Biochemist: How does a nanobody grip a surface that mixes acidic side chains, greasy patches and an exposed strand backbone? That is the problem posed by this DUF1367 family protein from Hyphomicrobiales.

The target sequence is MARKPEKPVYAFRRNGSTLVPDMDMDMRALEGVANGQLVRIEVKEFRNVGRHRAYWKMLHEMVAATECALTPERLHEVIKLETGIVDLIRLPNGMTVAIPGSISFDKMDEPEFVAFFEAAERWIAETYGWVSEREVRAA

The starting nanobody, numbered sequentially along its chain, is QVQLQESGGGLVQPGGSLRLSCAASGSTSSILRMGWYRQAPGKQRELVAAINTGGRTHYADSVKGRFTISRDNAKNTVYLQMNSLKPEDTAVYYCTALDTLELILYWGQGTQVTVSS

Predicted structure:
Amino acid sequence: MARKPEKPVYAFRRNGSTLVPDMDMDMRALEGVANGQLVRIEVKEFRNVGRHRAYWKMLHEMVAATECALTPERLHEVIKLETGIVDLIRLPNGMTVAIPGSISFDKMDEPEFVAFFEAAERWIAETYGWVSEREVRAA
Amino acid sequence: QVQLQESGGGLVQPGGSLRLSCAASGSTSSILRMGWYRQAPGKQRELVAAINTGGRTHYADSVKGRFTISRDNAKNTVYLQMNSLKPEDTAVYYCTALDTLELILYWGQGTQVTVSS
Repeated sequence: MARKPEKPVYAFRRNGSTLVPDMDMDMRALEGVANGQLVRIEVKEFRNVGRHRAYWKMLHEMVAATECALTPERLHEVIKLETGIVDLIRLPNGMTVAIPGSISFDKMDEPEFVAFFEAAERWIAETYGWVSEREVRAA
Repeated sequence: QVQLQESGGGLVQPGGSLRLSCAASGSTSSILRMGWYRQAPGKQRELVAAINTGGRTHYADSVKGRFTISRDNAKNTVYLQMNSLKPEDTAVYYCTALDTLELILYWGQGTQVTVSS
């Protein structure tokens, strides 16, 4: 399947008539965009930007700290597959497969995202033997 | 594309043993993890055991010490040895394979395991 991995949502702040990245990490939204390049954007309000950032920070930290061969974005897709955020497809030969679903704000409410985040933490610990700083502090 | 062929389910008395097998074929070079899930009637599916390509294993707490997952590298086959079976182990057991290139979790058709006196 040729689906592109789901990417983090990046935060921008309104500054007068402009939108500027909210934090250094949000500058990643502009990677590969040249000065003066015309882009299409859609403006949506965040509900819990801090928890969203914490999830993606965890993925980046885990990939950096282990021998995980996946990018954070592909790791995200694998976590969804393994934690049940999936769409089921019946193939013509009768076999069922799962493909990754979405955590977008249009598809998942905040309590569902909290549950997903906790499941992701458990899955990472079980699979890679790595525990986030957030999870260590809660213990 | 990956095909999974399961075998080994059946009826057994409490305290007995069963060995499940699952052979993966097709495009298997990018499978990171194979494992077994189970689903009892009226319950959600749960992970039972998994094994990564590097040999790292994981077990649900409810089966630790009783179940052993293993892999035959030459046959691309995983086994679940289930010892000291209890009535609460009764479920349909599904083999799974996680393909990280295609980003697909493949499932087998399921095999029934029934533990009753």

Structural biologist: Every structure and binding effect here is a computed guess, presumably reasonable, but not a measurement. At the start, binder R33 in CDR1 forms a salt bridge with target E82, and CDR2 meets the helix carrying target E126 and T127. CDR3 covers target V78 and L81 on another helix and runs along the strand around target V97.

Biochemist: Does the binder mutation R33->I favour binding or disfavour it?

Structural biologist: It is predicted to disfavour it. Arginine pairs with target E82 and hydrogen-bonds to target T127. An isoleucine side chain can do neither, which may be why this candidate has no reliable placement on the target.

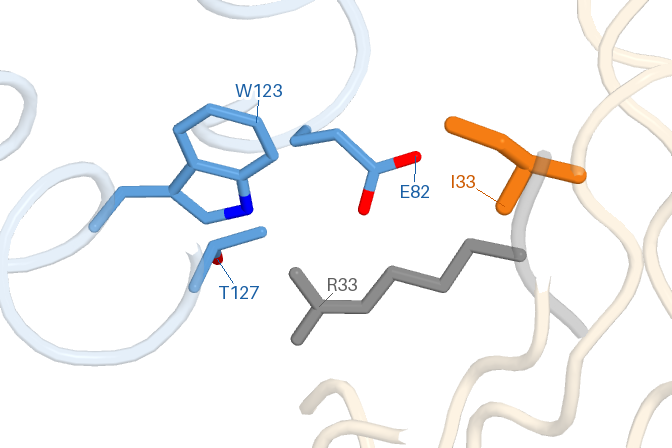
Binder R33->I is shown with the old side chain gray, the new one orange, and target E82, W123 and T127 blue. These views use one predicted model apiece and draw its polar contacts as dashes; the discussion ignores those that don't recur across predictions.

Biochemist: Is L103->I, in CDR3, likely to strengthen binding?

Structural biologist: Yes, according to the prediction, and it becomes the best design so far. Leucine rests against target R74, E77 and P100. Isoleucine keeps those neighbours and adds target V78, perhaps because it branches closer to the backbone.

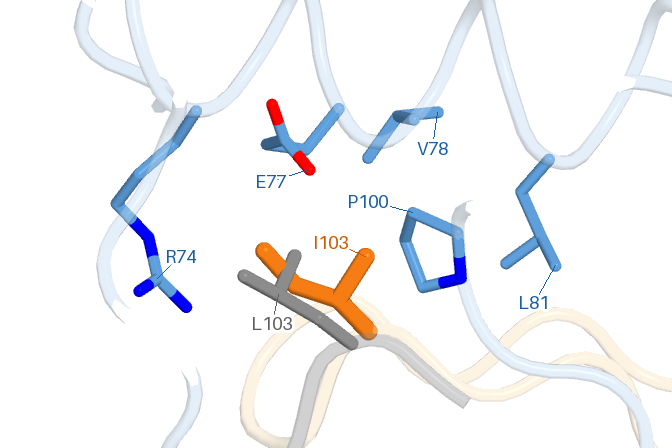
Binder L103->I is shown with target R74, E77, V78, L81 and P100.

Biochemist: Does R56->Q/I104->G/Y106->H give stronger binding than the best design so far?

Structural biologist: No, predicted binding is far weaker. Binder R56 in CDR2 lies against target T127 and Y128, while I104 and Y106 in CDR3 both cover target V97. The candidate has no trustworthy pose. Losing hydrophobic cover over the strand is a plausible cause, but the mutations cannot be judged separately.

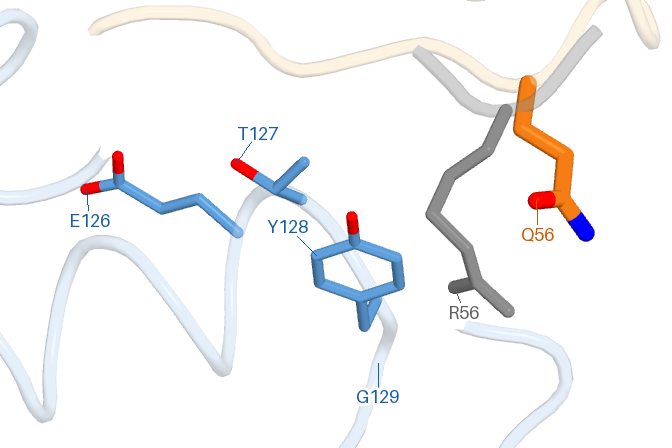
Binder R56->Q is laid onto the earlier design's pose, beside target E126, T127, Y128 and G129.

Biochemist: Does N52->I help binding or hinder it?

Structural biologist: It is predicted to hinder it greatly. This CDR2 asparagine hydrogen-bonds to the backbone of target T127. With isoleucine no convincing complex emerges, possibly because a hydrocarbon side chain leaves that backbone without its partner.

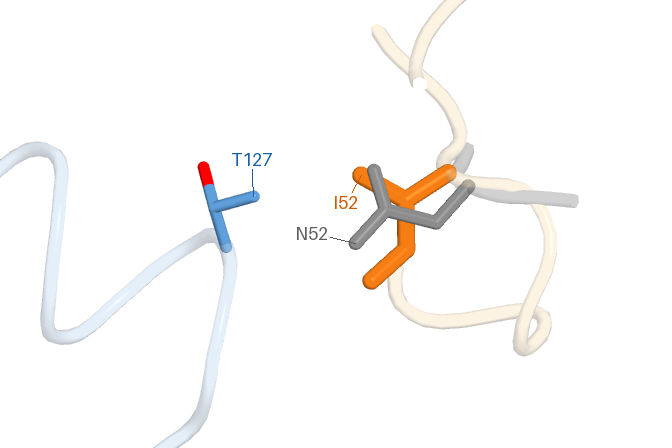
Binder N52->I is shown with target T127.

Biochemist: Is L32->Q/L101->I/Y106->H likely to tighten binding?

Structural biologist: No, it is expected to weaken it severely. Binder L32 in CDR1 only grazes target Y128. In CDR3, the L101 backbone hydrogen-bonds to target R74, and Y106 sits on target V97. The mutated binder cannot be placed with confidence. Y106->H is a suspect, since it recurs here, but it is not isolated.

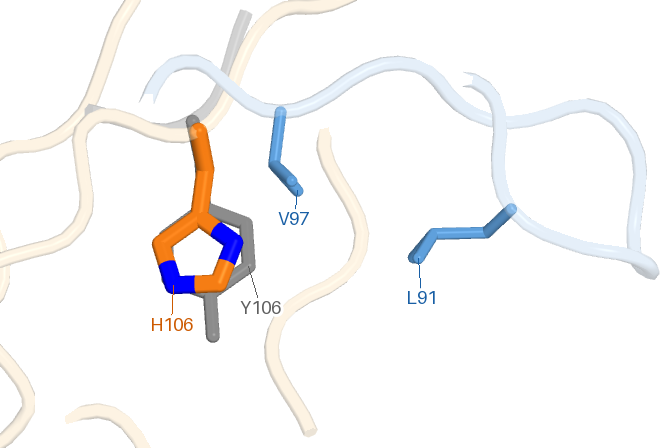
Binder Y106->H is shown with target L91 and V97.

Biochemist: Does T100->W bind more strongly than the best design so far?

Structural biologist: No, modelled binding falls sharply. This CDR3 threonine touches target L70, and its backbone hydrogen-bonds to target R74. Tryptophan leaves the pose uncertain. My inference is that its large ring does not fit where the loop approaches the helix so closely.

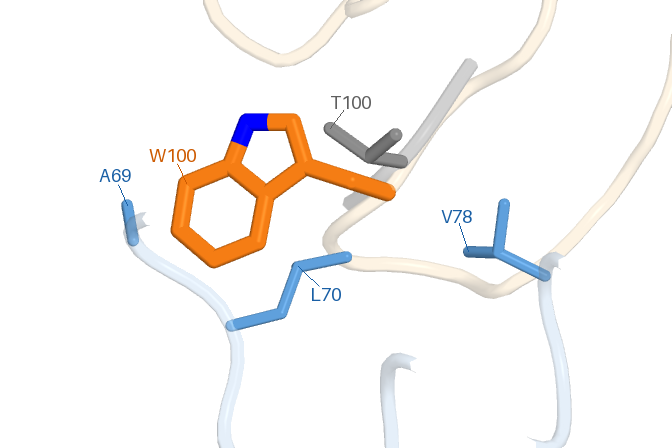
Binder T100->W is shown with target A69, L70 and V78.

Biochemist: Does R56->K/T100->W/L101->D favour binding or disfavour it?

Structural biologist: It strongly disfavours it in the prediction. Before the change, binder R56 contacts target T127 and Y128, and the backbones of binder T100 and L101 hold target R74. Afterwards there is no dependable pose. The tryptophan could account for this alone, so we learn little about the lysine or aspartate.

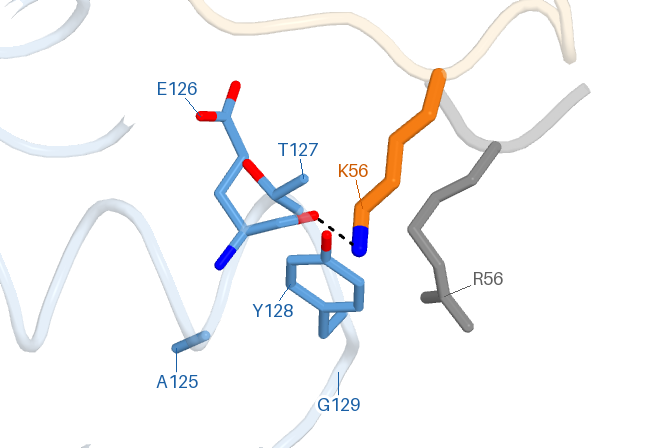
Binder R56->K is shown with target A125, E126, T127, Y128 and G129.

Biochemist: Is L105->K, in CDR3, likely to strengthen binding?

Structural biologist: Yes, that is the prediction, and it joins I103 in the best design so far. Like leucine, lysine lies against target L81 and makes a backbone hydrogen bond with target A98, but it also forms a salt bridge with target E82. A hydrocarbon stem with a charged tip seems well suited to a greasy patch beside an acid.

Elsewhere, binder R33 gains a salt bridge with target E126, and the binder's framework residue W107 pairs backbone to backbone with target T96. Binder I103 exchanges its contact with target V78 for one with L81.

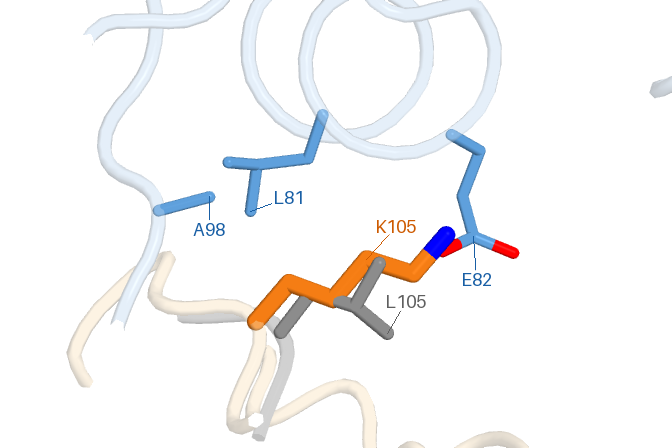
Binder L105->K is shown with target L81, E82 and A98.

Biochemist: Does H58->N bring stronger binding than that design?

Structural biologist: No, predicted binding is about the same, so histidine stays. Either residue at this CDR2 position touches target E126 and hydrogen-bonds to it, suggesting that an amide can stand in for the ring. The salt bridge from binder R33 to target E126 disappears at no evident cost.

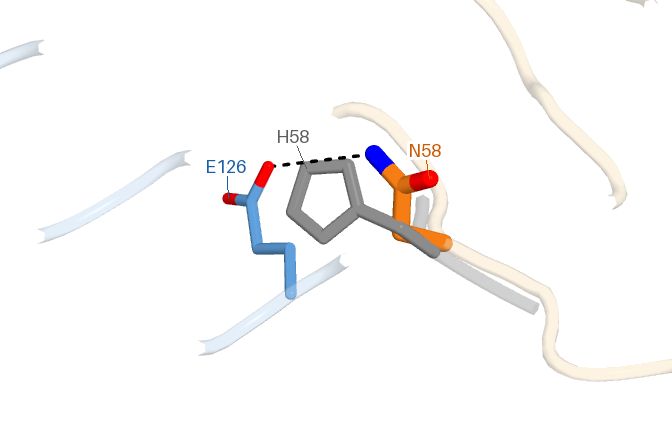
Binder H58->N is shown with target E126.

Biochemist: Does the reversal I103->L help or hinder binding?

Structural biologist: Neither, it seems from the prediction, and isoleucine is kept. Leucine retains target R74, E77 and P100 but loses L81. Isoleucine's earlier advantage may depend on touching target V78, which it no longer does once binder K105 is present.

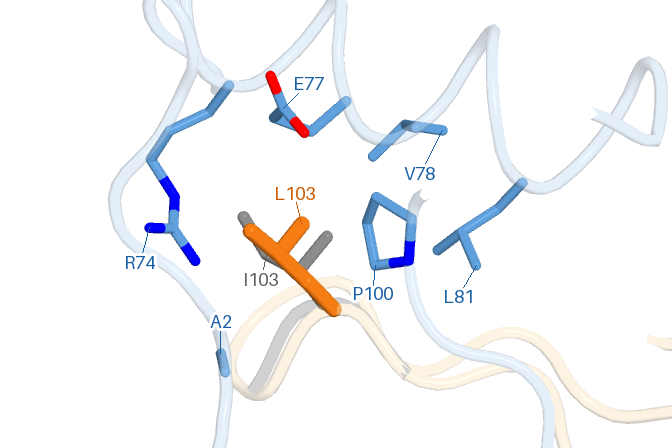
Binder I103->L is shown with target A2, R74, E77, V78, L81 and P100.

Biochemist: Is Y106->G likely to improve binding?

Structural biologist: No, it is expected to weaken it greatly. The tyrosine lies across M95 and V97 on the target strand, and with glycine the binder finds no clear placement. Glycine removes that packing and may also loosen the stretch of CDR3 that pairs with the strand.

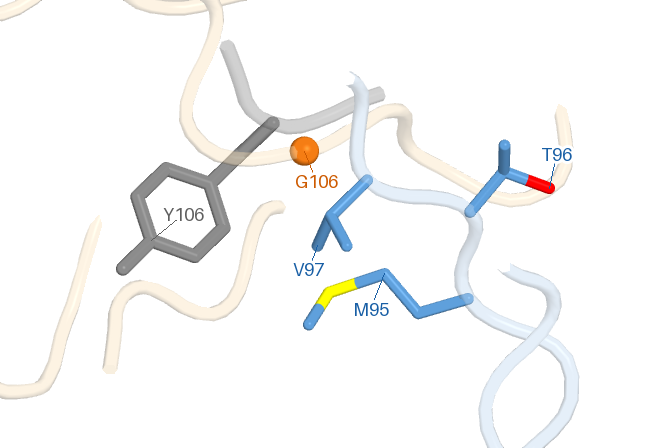
Binder Y106->G is laid onto the earlier design's pose, beside target M95, T96 and V97.

Biochemist: Does N52->D produce stronger binding than the best design so far?

Structural biologist: No, computed binding is much weaker, and the pose is unreliable. Aspartate has nearly the shape of asparagine, but its charged side chain cannot donate a hydrogen bond to the backbone of target T127. Neither can isoleucine, so both results suggest that this position needs a donor.

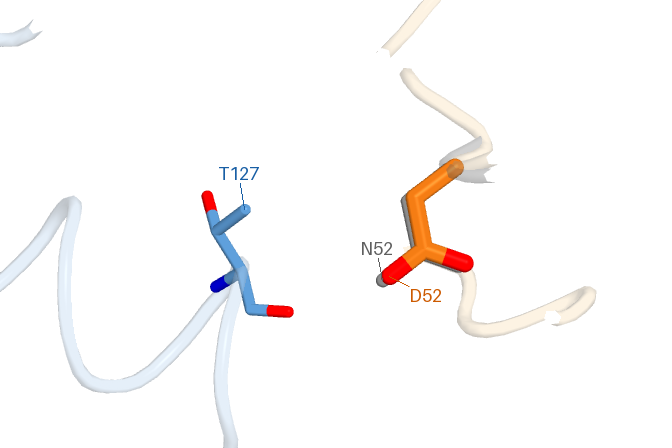
Binder N52->D is laid onto the earlier design's pose, beside target T127.

Biochemist: Does R56->Y favour binding or disfavour it?

Structural biologist: It is predicted to disfavour it. Arginine rests on target T127. Tyrosine keeps that contact, adds target E126 and hydrogen-bonds to the backbone of target A125. However, E126 loses its salt bridge with binder R33 and its hydrogen bond with binder H58. Disturbing that network while removing a nearby positive charge may outweigh the gains.

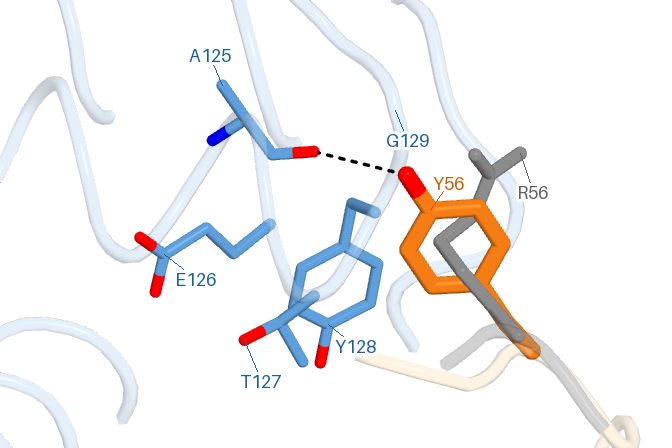
Binder R56->Y is shown with target A125, E126, T127, Y128 and G129.

Biochemist: Is L32->M likely to strengthen binding?

Structural biologist: No, it is predicted to be about neutral, so leucine stays. Leucine brushes target Y128, and methionine extends that faint contact to target W123 and T127, while binder T100 loses touch with target L70. Such glancing contacts probably contribute little.

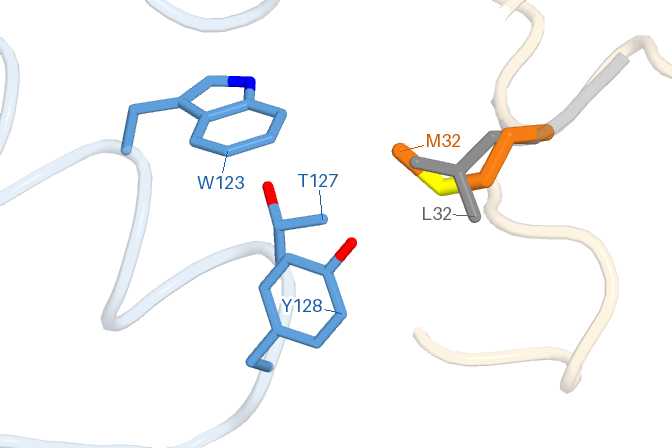
Binder L32->M is shown with target W123, T127 and Y128.

Biochemist: Does H58->N/E102->R/I103->L give stronger binding than the best design so far?

Structural biologist: Yes, stronger binding is predicted, and all three mutations are kept. Binder N58 still touches target E126 but lacks histidine's hydrogen bond. In CDR3, E102 has no steady partner, whereas R102 just reaches target A2. Binder L103 keeps target R74, E77 and P100 and gives up L81. Binder R33 also loses its bridge to target E126, and binder T100 its contact with target L70.

These contacts do not explain the gain. H58->N and I103->L are each neutral alone, which hints that the charge reversal suits this acidic site, but a combined effect is also possible.

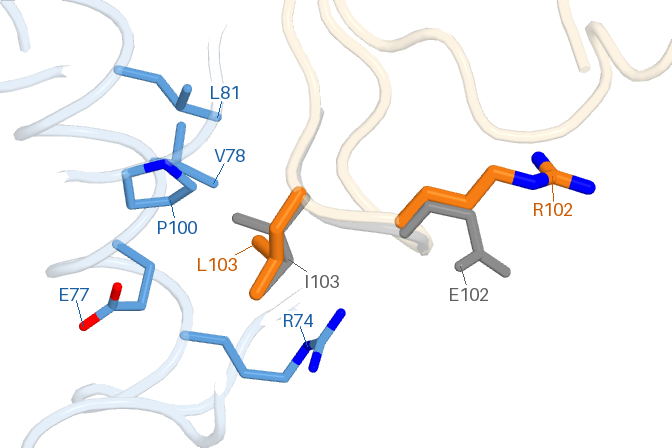
Binder E102->R/I103->L is shown with target R74, E77, V78, L81 and P100.

Biochemist: Which design is best overall?

Structural biologist: That last candidate, which differs from the start by H58->N/E102->R/L105->K, with position 103 back to leucine. Its predicted binding is far better than the starting design's, and confidence in its interface is moderate.

Its sequence is QVQLQESGGGLVQPGGSLRLSCAASGSTSSILRMGWYRQAPGKQRELVAAINTGGRTNYADSVKGRFTISRDNAKNTVYLQMNSLKPEDTAVYYCTALDTLRLIKYWGQGTQVTVSS

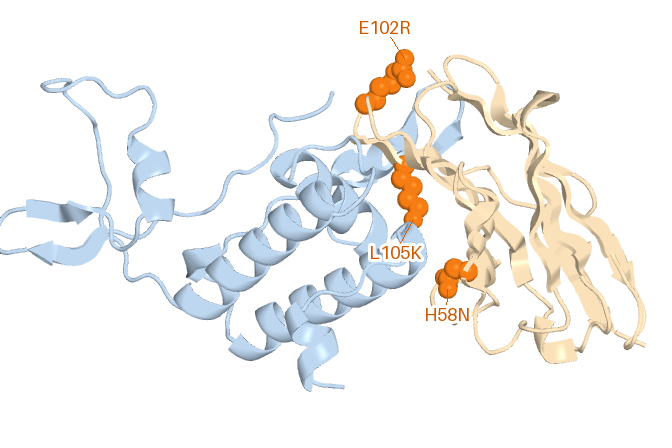
The whole final complex is shown with the target pale blue, the binder pale orange, and side chains that differ from the start as orange spheres.

Biochemist: What does this target want from a binder, then?

Structural biologist: The predictions favour long, positive side chains at binder positions 33 and 105 to meet target E82, and a hydrogen-bond donor, asparagine, at 52 for the backbone of target T127. Arginine is preferred to tyrosine at binder position 56.

In CDR3 they favour a small residue at 100, leucine or isoleucine at 103, and tyrosine at 106 over target M95 and V97. Binder L98 and I104 add hydrophobic packing, though neither is varied alone. Backbone hydrogen bonds run from binder 100 and 101 to target R74, and from binder 105 and 107 to the target strand. The binder tolerates methionine at 32 and asparagine at 58, while arginine at 102 is supported only in combination.

The predictions argue against replacing binder R33 with a hydrophobic residue, removing the donor at 52, crowding 100 with a large ring, or stripping the side chain from 106.